Interviewer: The surface this nanobody covers spans a helix, a loop and neighboring strands of a Malassezia ribosomal protein/NADH dehydrogenase domain-containing protein.

The target sequence is MSSVLSKAFPAVVKEIRLHLSPTGTGSAGARKFLETNYKTIKQNNPNLPFLVREAEKTPARLIMRMERGAERDVDINALEPRAIEKKIAELLK

The starting nanobody is QVQLVESGGGLVQAGGSLRLSCTASGRHDNIAEMAWFRQAPGKEREFLATVFTAVNLIYYMDSVKGRFTISRDKGKNTVYLQMDSLKPEDTAVYYCTAQLKDDINKVYWGQGTQVTVSS

This is the structural model for those sequences.
């Protein structure tokens, strides 16, 4: 099954922010997701800002900024990498 | 805003090495990520490697892993791309990019530096 990450995100997506802890167990899946998929995301979306923000004790969260400042976000804390992909696909609908 | 200047490109024989540099100026103290891309004639732009400045994360595209090494200068907003075991297929314009720490909607690009690998 093709990953939602295998193509460029829709043009309405203007920025992605990923908040995570560098060491917290709740961010382990987010860190692994990033390690596995960042190169594909960057290759398919070279002009889309993808910002990684790190702080101790930060729950893992992914935010998409859309046109006209609209934001969609999802709690990805304690999710495994594949579950995070599914959440991204849901945000894109 | 940030200005990016690449250097270190040139002509090199196959099997040789080059080291590219990219120096950021302007709001360079606010950079979160720097990366390298390349584009060969008639081909799509290819992501090569990235380094995040605030987290200890480095990523490489599989085609260059083991031959290319991205690194940064701790005291400067400079990123390097060490390219070893160069092949004619590595001939391309190499571009540096940067993203800032703030929530901005822009990826900054340098002008590119030509790398030509002769057989």
């Amino acid at each position: 099954m093709s990953s939602v990450l295998s193509k460029a995100f829709p043009a309405v997506v203007k920025e992605i922010r990923l908040h995570l802890s560098p060491t917290g167990t709740g961010s382990a899946g987010a860190r692994k997701f990033l390690e596995t998929n960042y190169k594909t995301i960057k290759q398919n979306n070279p002009n889309l800002p993808f910002l990684v923000r790190e702080a101790e004790k930060t729950p893992a969260r992914l935010i998409m900024r859309m046109e006209r400042g609209a934001e969609r976000d999802v709690d990805i804390n304690a999710l495994e990498p594949r579950a995070i992909e599914k959440k991204i696909a849901e945000l894109l609908k | 805003q940030v200005q990016l200047v690449e250097s270190g490109g040139g002509l090199v024989q196959a099997g040789g090495s080059l080291r590219l540099s990219c120096t950021a100026s302007g709001r360079h103290d606010n950079i979160a990520e720097m990366a390298w891309f390349r584009q060969a004639p008639g081909k799509e732009r290819e992501f090569l490697a990235t380094v995040f400045t605030a987290v200890n994360l480095i990523y490489y595209m599989d085609s260059v892993k083991g031959r290319f090494t991205i690194s940064r200068d701790k005291g400067k907003n400079t990123v390097y791309l060490q390219m070893d075991s160069l092949k004619p297929e590595d001939t391309a314009v190499y571009y540096c990019t940067a993203q800032l720490k703030d929530d901005i909607n822009k990826v900054y690009w340098g002008q590119g530096t030509q790398v030509t690998v002769s057989s």

How should I read the comparisons?

Designer: All structures and changes in binding here are predictions, not measurements. Each step builds on the best design so far, and every replacement is in the binder. Numbering runs sequentially along each chain, without an antibody scheme.

Interviewer: Is the A35P variant worth synthesizing for tighter binding?

Designer: No, it is predicted to bind worse. This CDR1 alanine has no lasting target contact, yet with proline the binder cannot be placed reliably. Proline may disturb the backbone supporting the interface. Alanine stays.

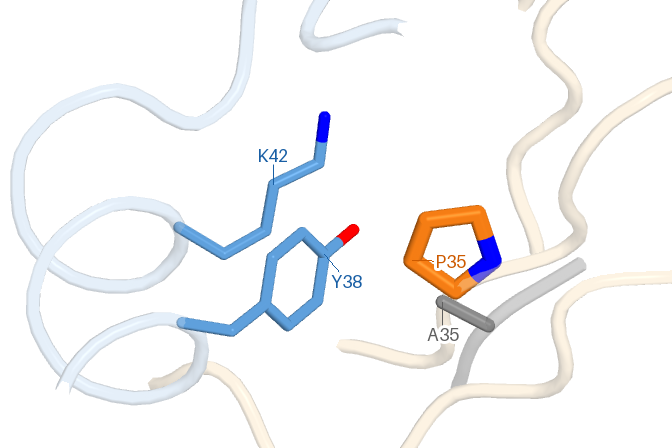
A35P, with the old side chain gray, the new one orange, and target Y38 and K42 blue. Here and below, any dashes link polar atoms that lie close in one sampled model; the text counts only contacts that most of the models share.

Interviewer: What's the likely effect of A32E?

Designer: A large predicted gain. The CDR1 alanine has no consistent partner, whereas glutamate lies against target L51, hydrogen-bonds to the backbone of target V52 and forms a salt bridge with target R53. Its reach and charge apparently outweigh a hydrogen bond lost between binder Y59 and the target E35 backbone. A32E carries forward.

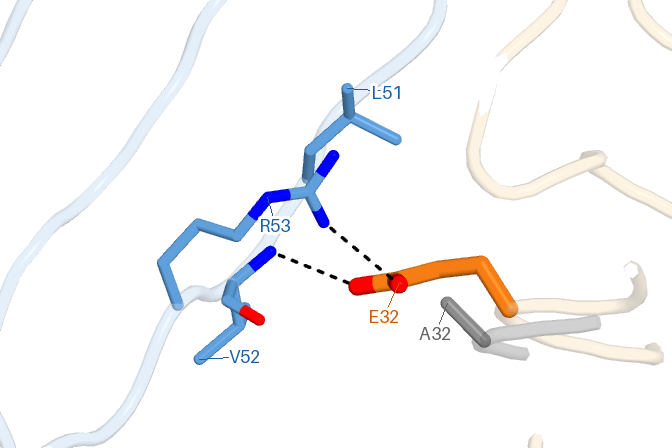
A32E with target L51, V52 and R53.

Interviewer: Assume F52D, L57M and Y59F are introduced. Is binding predicted to drop?

Designer: Yes, steeply. In CDR2, F52 rests on target Y38 and V52, L57 grazes target L34 and V52, and Y59 covers target L34, E35 and Y38. The variant has no dependable placement. Burying aspartate here could be costly, but the three effects cannot be separated, and none is kept.

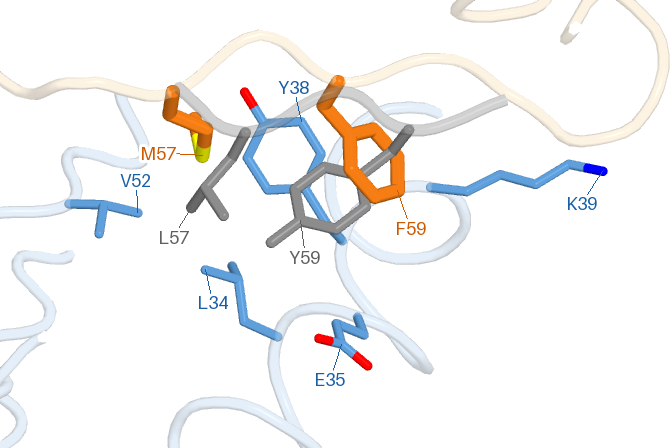
Y59F and L57M with target L34, E35, Y38, K39 and V52.

Interviewer: How does E33R with V55F and K106E stack up against the best design so far?

Designer: Far behind it in predicted binding. Binder E33 hydrogen-bonds to target Y38 and pairs with target K42, so arginine might turn attraction into repulsion. V55 contacts target V52 and E54, and K106 skims target P49. The new contacts are uncertain, leaving the cause open.

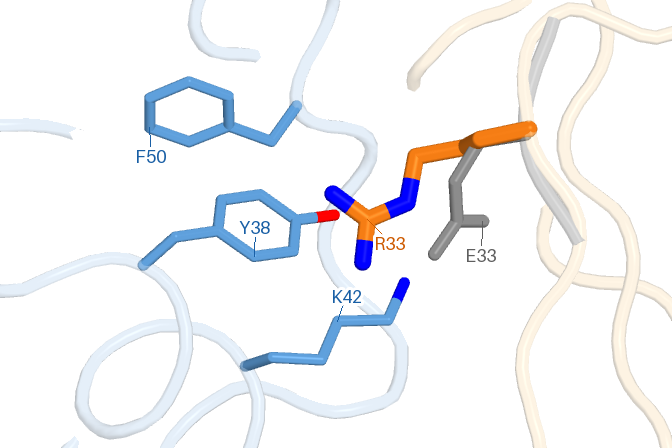
E33R laid onto the earlier design's pose, with target Y38, K42 and F50.

Interviewer: Is a variant with V55P, Y59R and L100F worth making?

Designer: No, it is expected to bind far worse. It alters two CDR2 packing residues along with CDR3's L100, which only brushes target L51, and no clear binding arrangement emerges. Proline might strain the loop, or arginine might substitute poorly for the ring.

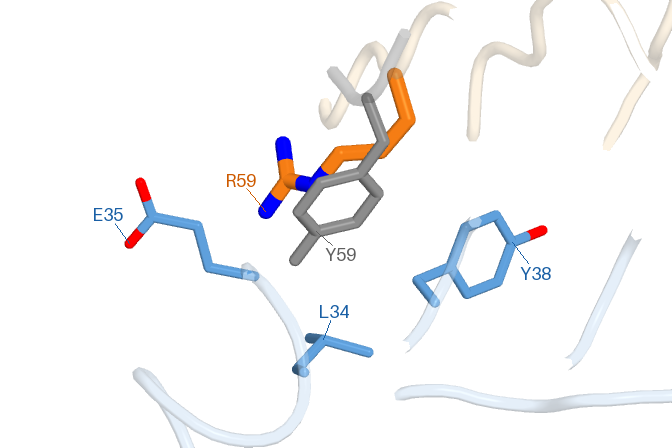
Y59R with target L34, E35 and Y38.

Interviewer: What should I expect from T50N, F52H and Y59W?

Designer: A large loss in computed binding. All three original CDR2 residues lean on target Y38. Changing their size and polarity together may spoil that fit, though the modelled complex is too uncertain to show how.

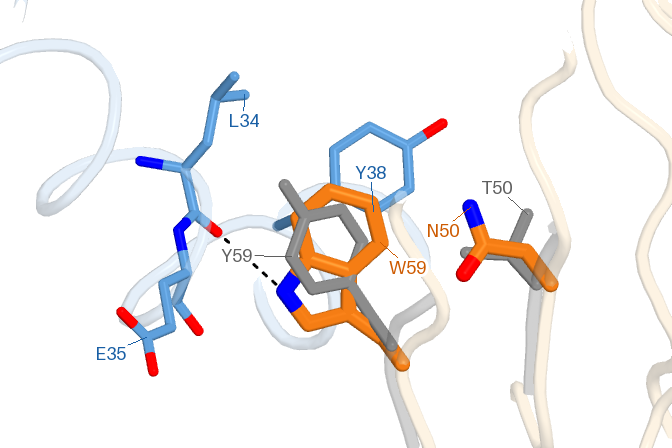
Y59W and T50N with target L34, E35 and Y38.

Interviewer: Suppose E32A, N105D and V107I go in. Does predicted binding fall?

Designer: Yes, sharply. Alanine cannot keep E32's salt bridge to target R53. In CDR3, N105 hydrogen-bonds to target R65 and V107 sits against target N47 and P49, but their replacements cannot be located with confidence. Losing the glutamate is a plausible contributor. The design with only A32E stands.

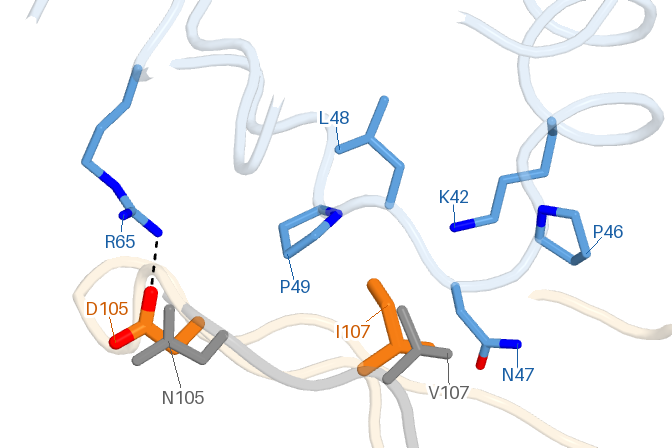
V107I and N105D with target N47, P49, R65 and nearby residues.

Interviewer: How does the combination of L57R, N105D and V107T compare?

Designer: It comes out ahead in the predictions. Where leucine made only glancing contact, R57 lies along target L34 and E54 and forms a salt bridge with the latter, despite the like charge of target R31 nearby. D105 turns the hydrogen bond with target R65 into a salt bridge. T107 gives up target P49 but keeps touching target N47 and hydrogen-bonds to its backbone.

Elsewhere, target Y38 gains contact with binder F47 and exchanges its hydrogen bond to binder E33 for one to binder T50. Better polar pairing probably helps, though no single replacement can claim the gain. All three carry forward.

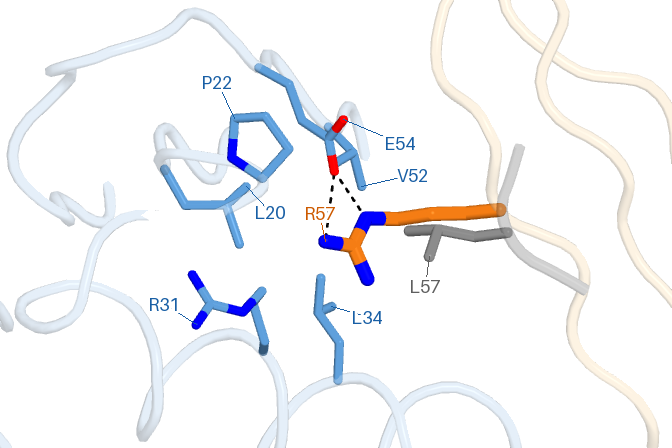
L57R with target R31, L34, E54 and nearby residues.

Interviewer: Would E32A, Q99E and I104P together merit synthesis?

Designer: No, predicted binding is far weaker. A32 loses the bridge to target R53, and P104 hardly reaches target R65, where isoleucine contacted both it and target E15. In the same CDR3 loop, E99 gains a salt bridge to target K42 while losing a hydrogen bond to the target L48 backbone. The new pairing apparently cannot offset the losses.

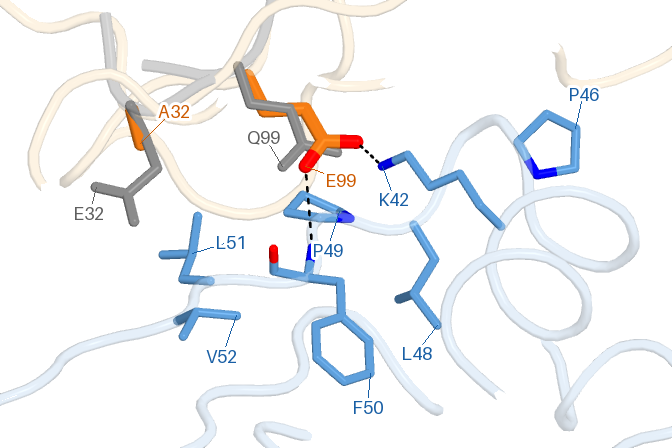
Q99E and E32A with target K42, P46 and L48 through V52.

Interviewer: What's the likely effect of E32A alone?

Designer: A predicted loss. The salt bridge to target R53 disappears and contact with target L51 becomes marginal, supporting the value of a long acidic side chain here. The drop is smaller than in the previous step, suggesting that Q99E, I104P or both add a cost there. E32 stays.

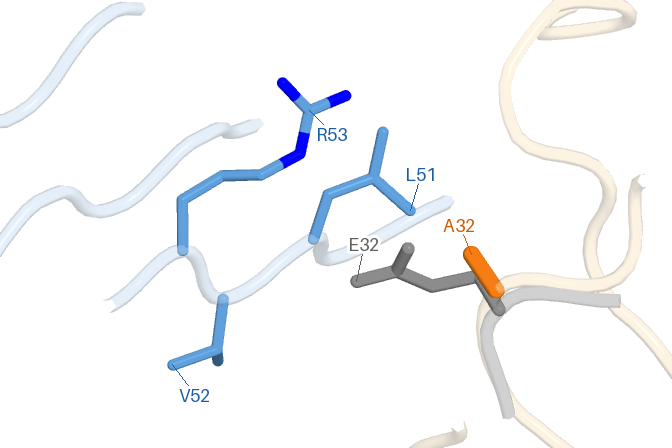
E32A with target L51, V52 and R53.

Interviewer: Assume V55L is introduced. Is binding predicted to drop?

Designer: Yes, it is. Valine at this CDR2 position touches target V52 and E54, while leucine keeps only the latter. Binder R57 also loses contact with target L34. The longer side chain may fit less well in the loop as it stands, so it is not adopted here.

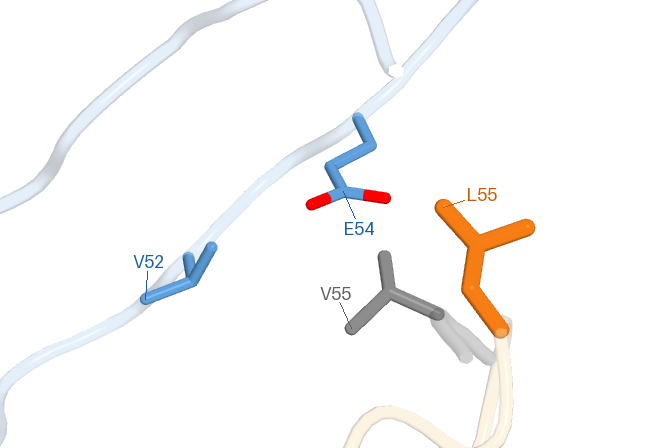
V55L with target V52 and E54.

Interviewer: Where does Y59L stand against the best design so far?

Designer: Far behind in modelled binding. Leucine touches target L34, E35 and Y38 just as tyrosine does, so the contacts don't explain the drop. Perhaps a broad, flat ring covers this helix more closely than a branched chain can.

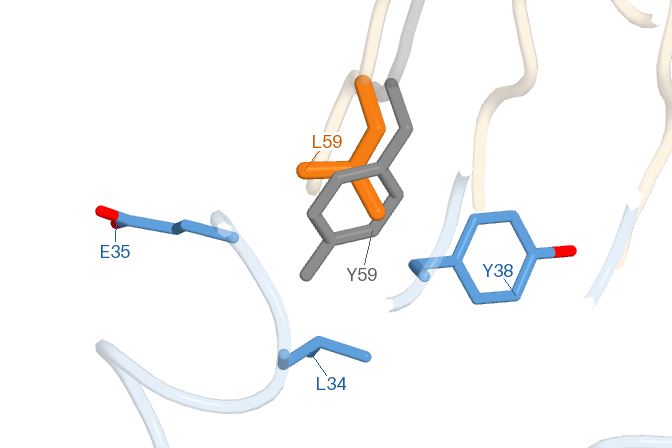
Y59L with target L34, E35 and Y38.

Interviewer: For tighter binding, is E33D with T50S and D105N worth synthesizing?

Designer: No, it is predicted to bind worse. The shorter D33 hydrogen-bonds to target Y38 but loses the salt bridge to target K42. S50 gives up threonine's packing and hydrogen bond with target Y38, and binder F47 loses that ring too. N105 reduces the bridge with target R65 to a hydrogen bond. Each conservative replacement sacrifices something, though their shares of the loss are unknown.

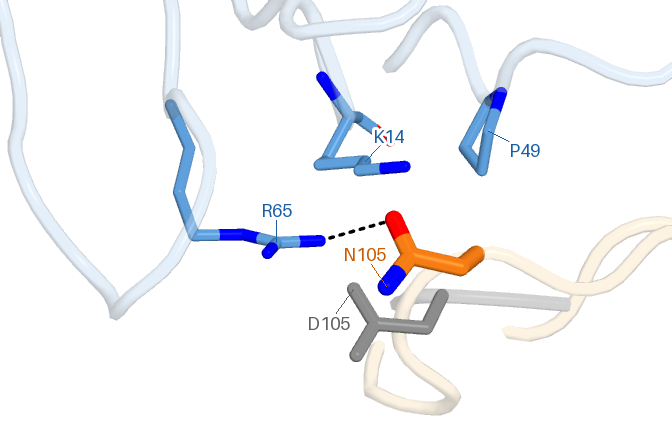
D105N with target K14, P49 and R65.

Interviewer: What is F52D likely to do by itself?

Designer: Cause a large predicted loss. Phenylalanine lies against target Y38 and V52, and with aspartate no trustworthy arrangement remains. A short, charged group probably leaves that nonpolar patch uncovered and is costly to pull out of water. F52 stays.

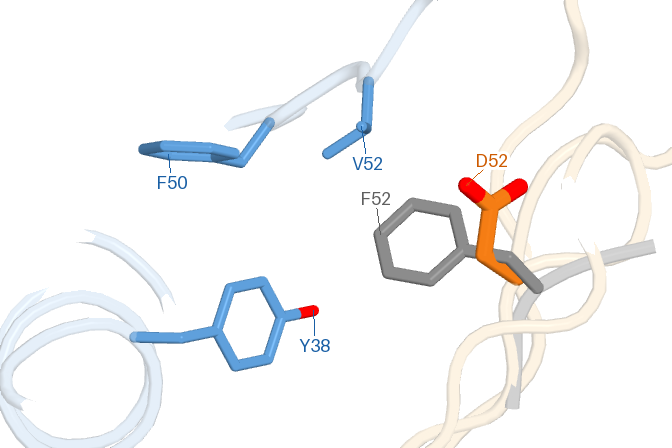
F52D laid onto the earlier design's pose, with target Y38, F50 and V52.

Interviewer: If Q99D is introduced, is binding expected to fall?

Designer: No, it's predicted to rise. The CDR3 glutamine hydrogen-bonds to the backbone of target L48 and F50. Aspartate trades those bonds for a salt bridge with target K42 and stays against target P49. Binder R57 also gains a bridge to target E35, and binder D105 meets target K14. Matching the lysine's charge plausibly drives the gain, and Q99D carries forward.

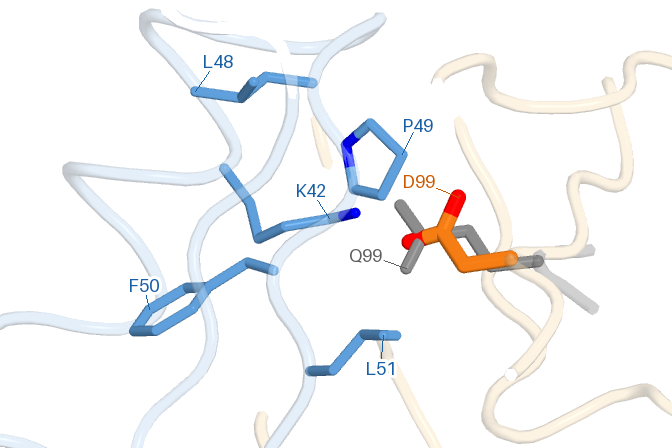
Q99D with target K42 and L48 through L51.

Interviewer: How do F52W, Y59E and L100V together stack up?

Designer: Behind the best design so far, by prediction. W52 keeps phenylalanine's partners, adds target L34 and hydrogen-bonds to the target F50 backbone. E59, however, retains only target Y38, losing target L34 and E35, while V100 remains peripheral. Losing the tyrosine may outweigh the additions, but tryptophan's own effect is unresolved. None is kept.

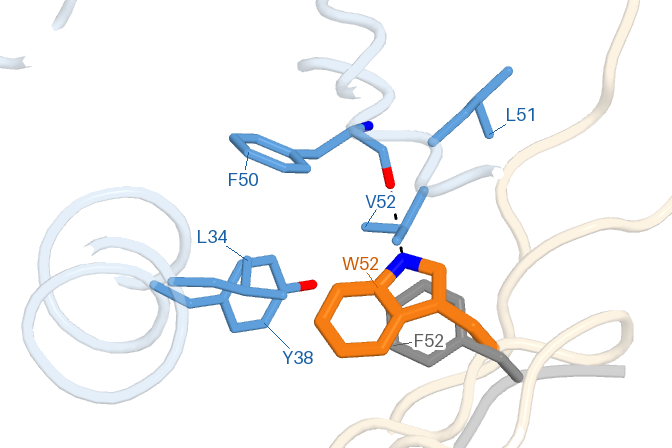
F52W with target L34, Y38, F50, L51 and V52.

Interviewer: Is a variant with V55L, N56G and L100T worth making?

Designer: Yes, it is predicted to bind more tightly. L55 keeps target E54 and exchanges target V52 for target P22. Position 56 has no stable contact before or after, and T100, like leucine, only grazes target L51. Binder F52 gains that same leucine, and binder E33 regains its hydrogen bond to target Y38. Binder R57 escapes the like charge of target R31 but loses target L34 and E35.

Since V55L alone is unfavorable in an earlier design, glycine may let CDR2 bend to accommodate it, though no variant isolates that. All three carry forward.

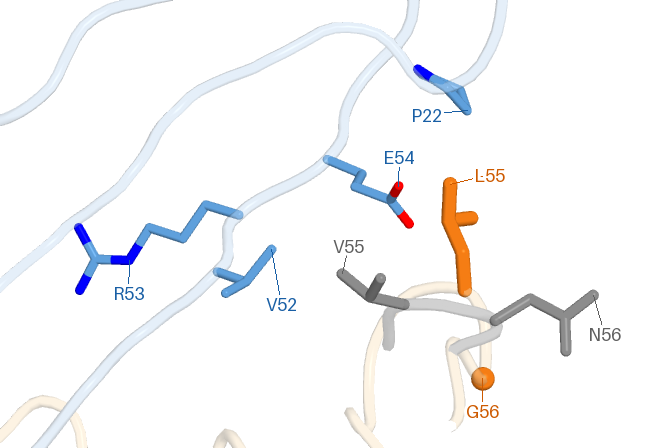
V55L and N56G with target P22, V52, R53 and E54.

Interviewer: Which design is best overall?

Designer: The one with A32E, V55L, N56G, L57R, Q99D, L100T, N105D and V107T. Its predicted binding is far better than the starting design's, and its interface is modelled with confidence.

Its sequence is QVQLVESGGGLVQAGGSLRLSCTASGRHDNIEEMAWFRQAPGKEREFLATVFTALGRIYYMDSVKGRFTISRDKGKNTVYLQMDSLKPEDTAVYYCTADTKDDIDKTYWGQGTQVTVSS

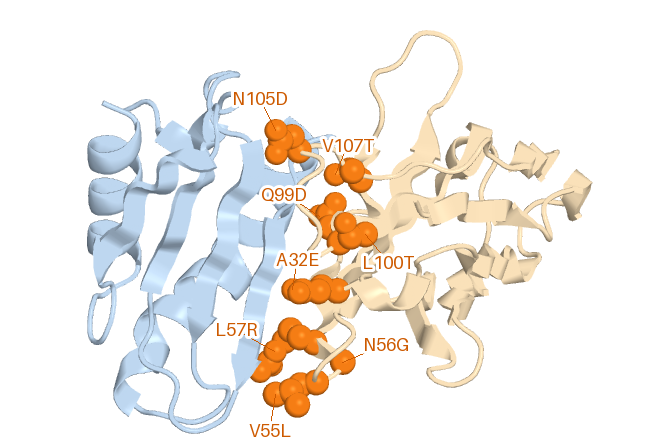
The whole final complex, with the target pale blue, the binder pale orange and side chains that differ from the start as orange spheres.

Interviewer: What does this target want from a binder?

Designer: The predictions favor an aromatic center surrounded by matched charges. Binder F47, F52 and Y59 gather around target Y38, with binder T50 adding packing and a hydrogen bond. Acidic side chains meet the target's basic ones: binder E32 with target R53, E33 and D99 with target K42, D62 with target K39, and D103 and D105 with target R65. Binder R57 supplies the opposite pairing with target E54.

Along the target's loop, binder F37 and W109 cover target P46, and the small, polar T107 hydrogen-bonds to target N47. The framework contacts are never varied, so their importance is inferred from structure alone.

The predictions argue against proline at binder position 35, alanine at 32, aspartate at 52 and leucine at 59. They also discourage trimming or neutralizing several polar contacts at once. Leucine at 55 is favored only in company with G56 and T100, so those are best kept together.